We started from a nanobody modelled against a DUF4189 domain-containing protein from Phyllobacteriaceae. Every structure and binding effect here was computed, and none was measured.

The target sequence: MNLRKCAAVLSAACLMLGGAALPSQANGIAFAYAPEQGGGVCVGEDAASTIDCARQKCAERAGSIEDCAPMAWCEGPGWSAGVGVMHKEGIHWSEFTCGWPSREAALAAAKVRCDLSFRENIDSCFAGVVYDPEGNEIILDDE

The starting nanobody: QVQLQESGGGLVQAGGSLRLSCAASGNLRRLKYVGWYRQAPGKEREFVAAISRDGTTYYADSVKGRFTISRDNAKNTVYLQMNSLKPEDTAVYYCASFFRGYWGQGTQVTVSS

The predicted pose of the binder on its target:
Amino acid sequence: MNLRKCAAVLSAACLMLGGAALPSQANGIAFAYAPEQGGGVCVGEDAASTIDCARQKCAERAGSIEDCAPMAWCEGPGWSAGVGVMHKEGIHWSEFTCGWPSREAALAAAKVRCDLSFRENIDSCFAGVVYDPEGNEIILDDE
Amino acid sequence: QVQLQESGGGLVQAGGSLRLSCAASGNLRRLKYVGWYRQAPGKEREFVAAISRDGTTYYADSVKGRFTISRDNAKNTVYLQMNSLKPEDTAVYYCASFFRGYWGQGTQVTVSS
């Protein structure tokens, strides 16, 4: 459930009741990814520009912005986790979850996402990285 | 940070063999999956082989039975043994961490008929 309400653009404040009158956490986090080529992460105040920032960073690794799909955007942004997924045939990609109130919550969400009973033909799914609310990357140790 | 450096590329006749090495400057055990991609001129990079920290191996269909990936933790190195090489194996071969974004600079493999 999104606990935040969108603020109105005009000085009449948010037509969504101004309940999030503090900056509706203009900051958010966006992820973009090109399968098997790389990804990008940005923090910013606006979804469109932040997603584009993440896609540009992805393109620096992948060599093509067209291959860099937006994967996730969360206001807040809270804590995030990135998981690596390895298909039994060697195809691999990353997935992202964000908007969590703590590092531990982000990791718990990653664990649920990585429940292999729900994922056919997947050999491994694991949390490899977390991002704090400022977008700083924290690489997880071996397990 | 981990740096990856490939070596062992070169020119070989079809049917021949090469062994590529990927030396890591950091602790290789920090990388859950390491392996190889290749890119031929005018084509997108493609997956070749991977090895997990636990020793599980993965291969693209085009190389199964011909290529063998292995790792030596004491030497901090991953190897790709390439046998029965074909002209279509000609490419720049990259060692990479699959989920950390560390890439080597590539080593050229050319298979002549």

Residues are numbered sequentially along each chain, without an antibody numbering scheme.

The nanobody sat against the target's strands, using its three CDR loops and part of its framework. From CDR1, Lys32 and Tyr33 lay against target Phe126. From CDR2, Tyr58 hydrogen-bonded to target Asp123, and Arg53 formed a salt bridge with target Asp142. CDR3 supplied Phe98, Phe99 and Arg100, the two phenylalanines joining framework Tyr37 and Phe47 around target His92. Each round changed one nanobody residue in the reference, meaning the best design up to that point.

## Round 1: R100W

With R100W in CDR3, predicted binding was stronger. Arginine had touched target Ile139 and hydrogen-bonded to the backbone of Leu140. Tryptophan gave up that bond but kept Ile139, and spread across the target's Gly82, Val83, Gly84, Phe126, Gly128 and Val129. Glycines leave a strand's surface open, so a broad, flat ring probably found room to settle there. Nearby, the nanobody's Phe99 gained contact with target Trp93, while its Phe98 lost target Met86. This design became the reference.

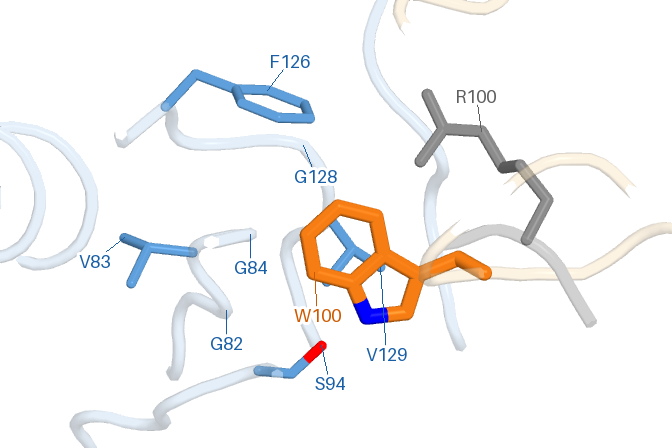
R100W, with the old side chain in gray, the new one in orange and target residues in blue, including Gly82, Gly84, Phe126 and Gly128. The close-ups each come from a single predicted structure, whose polar contacts are dashed; only those that persist from model to model count as bonds in the text.

## Round 2: Y58I

Y58I in CDR2 was predicted to weaken binding greatly. Tyrosine had rested against the target's Met86, Lys88, Gly90 and Asp123, hydrogen-bonding to the last. Isoleucine is shorter and cannot make that bond, which may explain the loss, although the variant could not be placed reliably.

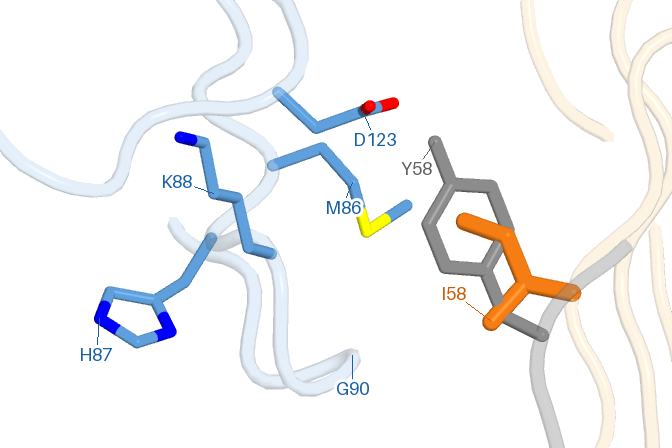
Y58I beside target Met86, Lys88, Gly90 and Asp123.

## Round 3: K32Y

For K32Y in CDR1, predicted affinity decreased sharply. Lysine had contacted target Phe126 and Asp142, and its flexible, positively charged side chain plausibly suited a spot between a ring and an acid. With tyrosine, no dependable binding arrangement emerged to check that idea against.

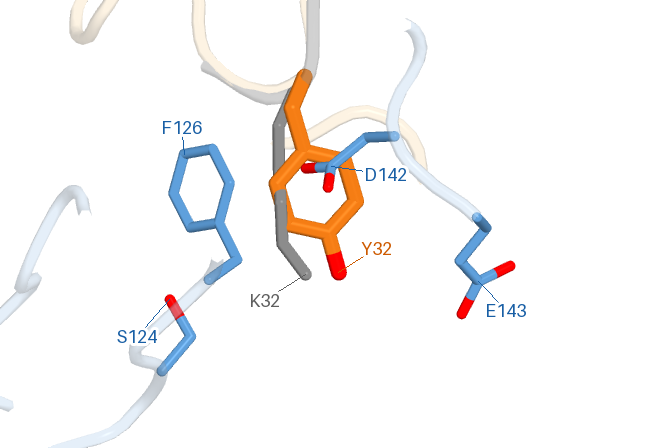
K32Y laid onto the earlier design's pose, near target Phe126 and Asp142.

## Round 4: Y58H

Y58H left predicted binding much weaker. Histidine offers both a ring and hydrogen bonding, but it may have been too short to span the distance from target Met86 to Asp123 as tyrosine had. Its own contacts remained uncertain.

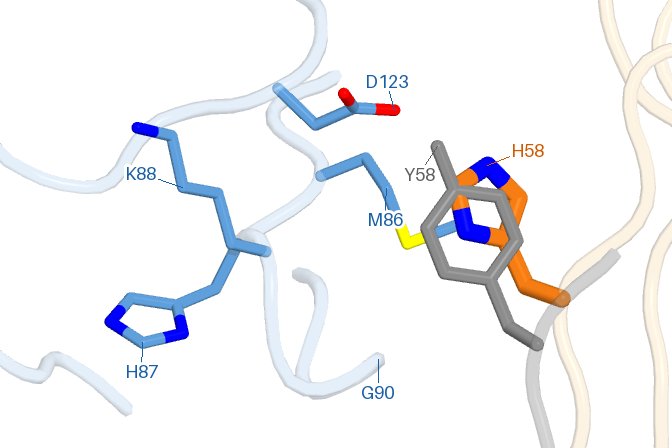
Y58H with target Met86, Lys88 and Asp123.

## Round 5: F98Y

The CDR3 mutation F98Y was expected to hurt binding. Phenylalanine had touched only target His92. Tyrosine kept that contact, added target Glu36 and hydrogen-bonded to the His92 backbone. Meanwhile, the nanobody's Tyr58 lost its packing against target Lys88 and Asp123. Making room for the hydroxyl may have shifted the nanobody, so that a local gain cost more elsewhere.

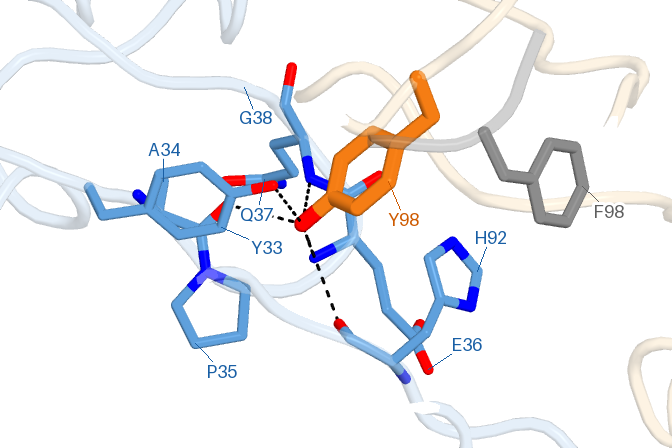
F98Y near target Glu36 and His92.

## Round 6: Y58Q

Predicted binding was greatly reduced by Y58Q, and the position of the nanobody was left in doubt. Glutamine can donate a hydrogen bond, but it has no aromatic face to lay against target Met86 and Gly90. Taken with isoleucine and histidine, this suggested that the site needed tyrosine's combination of reach, ring and hydroxyl.

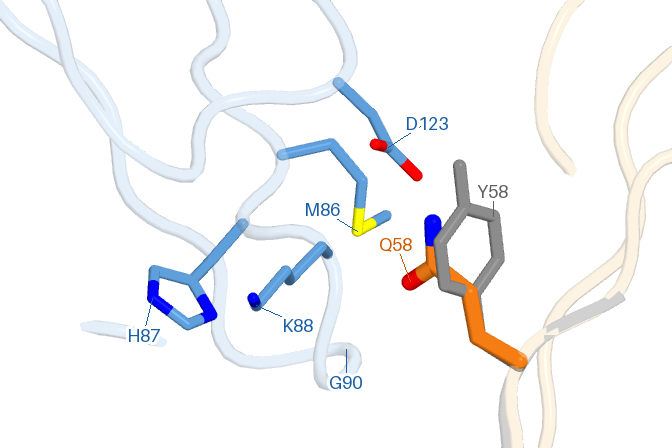
Y58Q superimposed on the earlier design's pose, with target Met86, Gly90 and Asp123.

## Round 7: F98L

F98L increased predicted affinity. Leucine touched target His92 just as phenylalanine had, so the contacts alone did not explain the gain. Given the result with tyrosine, a smaller, nonaromatic side chain may simply have fitted more comfortably. The new reference carried R100W+F98L.

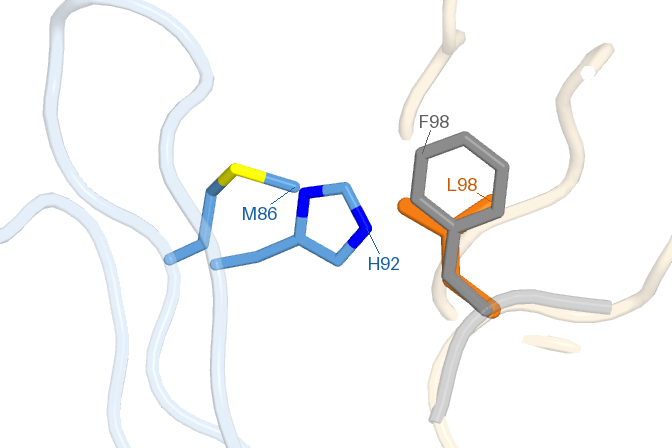
F98L next to target Met86 and His92.

## Round 8: F99D

With F99D in CDR3, predicted binding became far weaker. Phenylalanine had nestled among the target's Gly84, Val85, His92, Trp93 and Phe126. Aspartate would remove the ring and bring a charge into this largely nonpolar patch, a likely penalty, though the variant yielded no trustworthy pose.

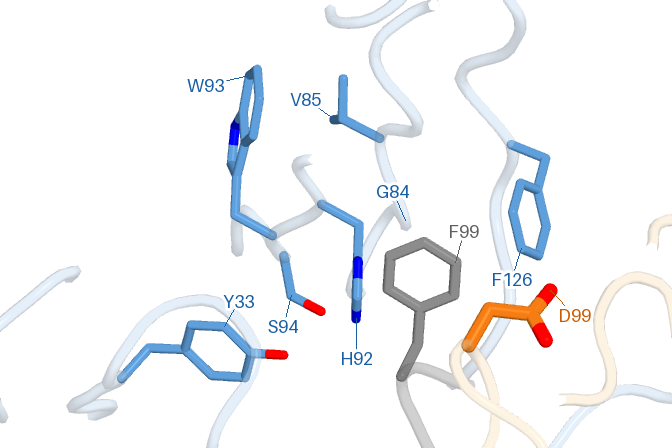
F99D overlaid on the earlier design's pose, among target Gly84, Val85, His92, Trp93 and Phe126.

## Round 9: R30N

Predicted binding was essentially unchanged by R30N in CDR1. Arginine had made a salt bridge with target Asp141 and a backbone-to-backbone hydrogen bond with Asp142. Asparagine lost both but still touched Asp141. Those bonds to the target's tail apparently added little, perhaps because water competed for them. The reference kept Arg30.

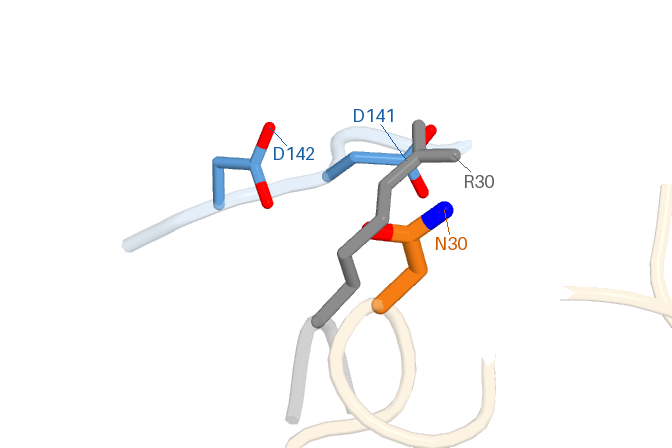
R30N beside target Asp141 and Asp142.

## Round 10: K32T

K32T was expected to hurt binding badly. Threonine still touched target Phe126, as lysine had, while the nanobody's Tyr58 lost contact with target Lys88. Such small changes hardly accounted for the drop. Both threonine and tyrosine removed a positive charge near the target's acidic tail, which offered one possible explanation.

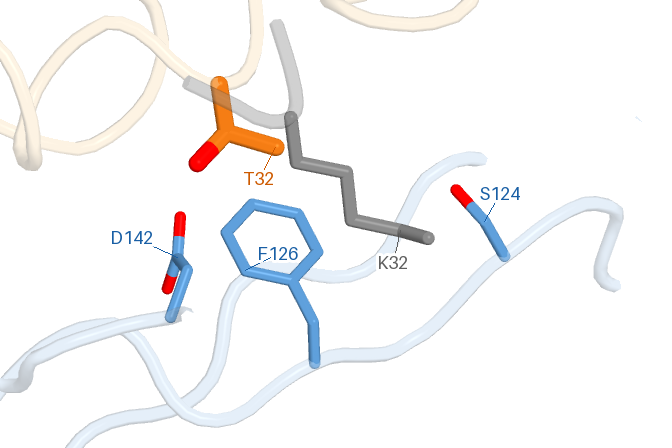
K32T with target Ser124, Phe126 and Asp142.

## Round 11: L98V

L98V made no real difference to predicted affinity. Valine retained leucine's contact with target His92, and the nanobody's framework Glu44 gained a hydrogen bond to target Gln37. Either modest aliphatic side chain seemed to suit the position, and Leu98 stayed in the reference.

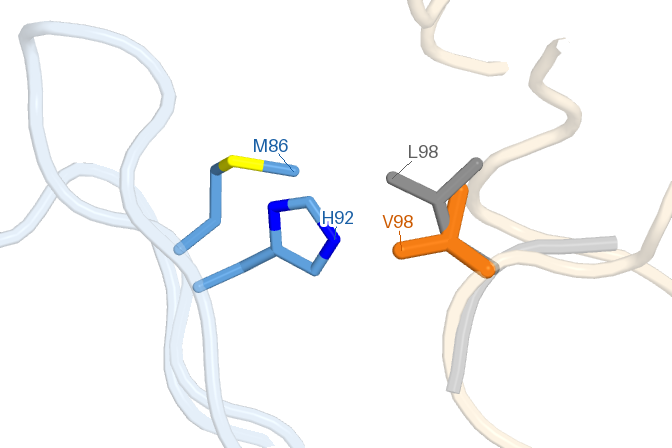
L98V near target Met86 and His92.

## Round 12: K32Y

K32Y, now made on the reference carrying Leu98, weakened predicted binding, though by less than in round 3. This time tyrosine could be seen against target Phe126, the residue lysine had touched. Keeping that contact was evidently insufficient, again hinting that lysine's charge or flexibility mattered.

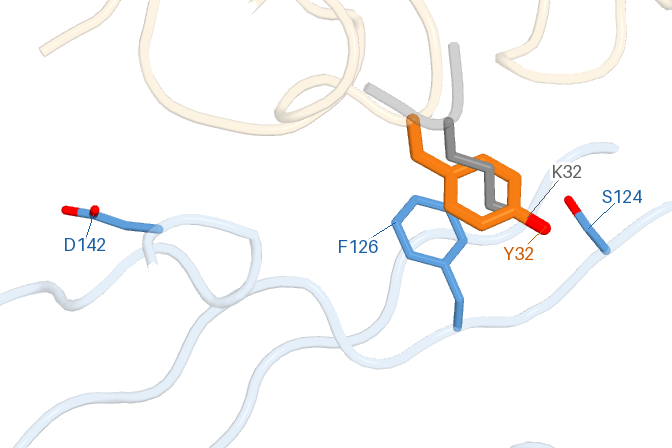
K32Y alongside target Ser124, Phe126 and Asp142.

## Round 13: Y33D

Predicted affinity fell steeply with Y33D in CDR1. Tyrosine had contacted target Met86 and Phe126 and hydrogen-bonded to Ser124, whereas aspartate kept only Phe126. The nanobody's Lys32 also came away from target Phe126, and its Arg30 lost the salt bridge to target Asp141.

There were new contacts too: the nanobody's Arg53 reached target Phe126, and its Phe99 and Trp100 made backbone hydrogen bonds with target Ser94 and Arg61, respectively. The interface seemed to have rearranged without making up for the missing tyrosine.

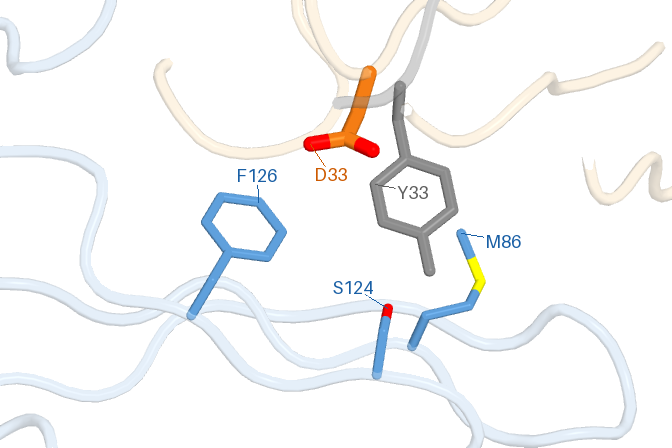
Y33D with target Met86, Ser124 and Phe126.

## Round 14: Y33K

Y33K also reduced predicted binding by a wide margin, and no convincing complex emerged. Since both charges fared poorly, the likelier problem was losing tyrosine's ring against target Met86 and Phe126, along with its bond to Ser124.

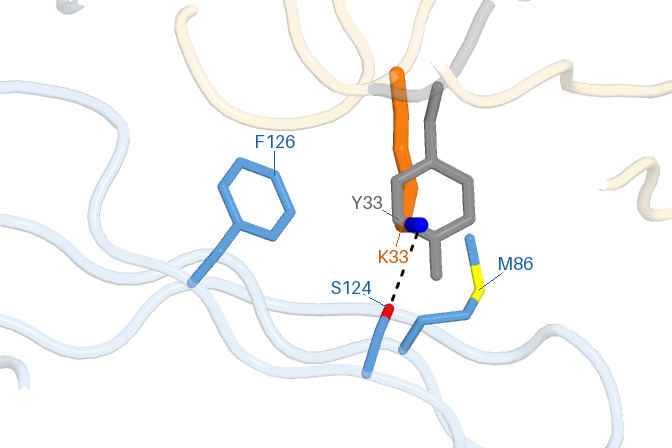
Y33K by target Met86, Ser124 and Phe126.

## Round 15: F99T

F99T was predicted to weaken binding severely, leaving the pose unresolved. Threonine is uncharged, so charge alone was unlikely to explain the earlier aspartate result. Both side chains were probably too small and polar to fill phenylalanine's place among target Val85, His92, Trp93 and Phe126.

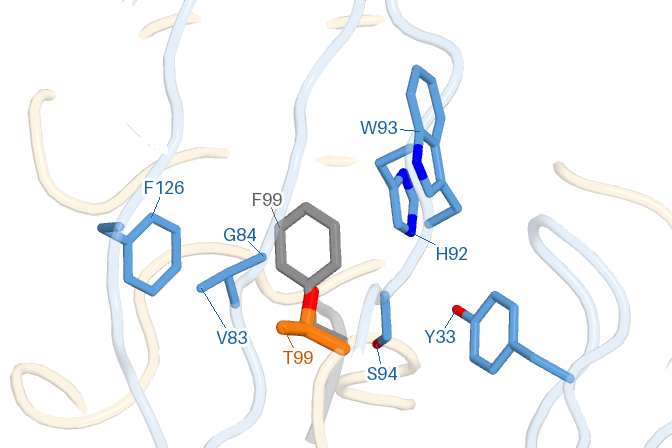
F99T among target Gly84, His92, Trp93 and Phe126.

## What the predictions favored

The best design carried R100W+F98L. Its predicted binding was far stronger than the starting nanobody's, with moderate confidence in the modelled interface.

Its sequence: QVQLQESGGGLVQAGGSLRLSCAASGNLRRLKYVGWYRQAPGKEREFVAAISRDGTTYYADSVKGRFTISRDNAKNTVYLQMNSLKPEDTAVYYCASLFWGYWGQGTQVTVSS

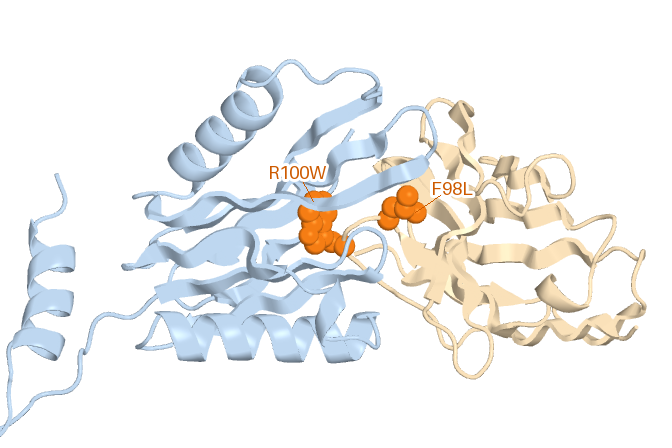
The whole final complex, with the target in pale blue, the nanobody in pale orange and the side chains that differ from the start as orange spheres.

For this target, the predictions favored aromatic coverage of the strand surface. On the nanobody, that meant tryptophan at position 100 over the glycine-rich patch and phenylalanine at 99 between target His92 and Phe126. It also meant tyrosines at 33 and 58, each touching target Met86 and hydrogen-bonding to Ser124 and Asp123, respectively. Framework Tyr37 and Phe47 flanked target His92, but were never varied.

Nanobody position 98 did best with leucine or valine, and position 32 with lysine, while the salt bridge from position 30 appeared dispensable. The predictions argued against aromatic bulk at 98, tyrosine or threonine at 32, charged residues at 33, small polar residues at 99, and shorter substitutes for tyrosine at 58.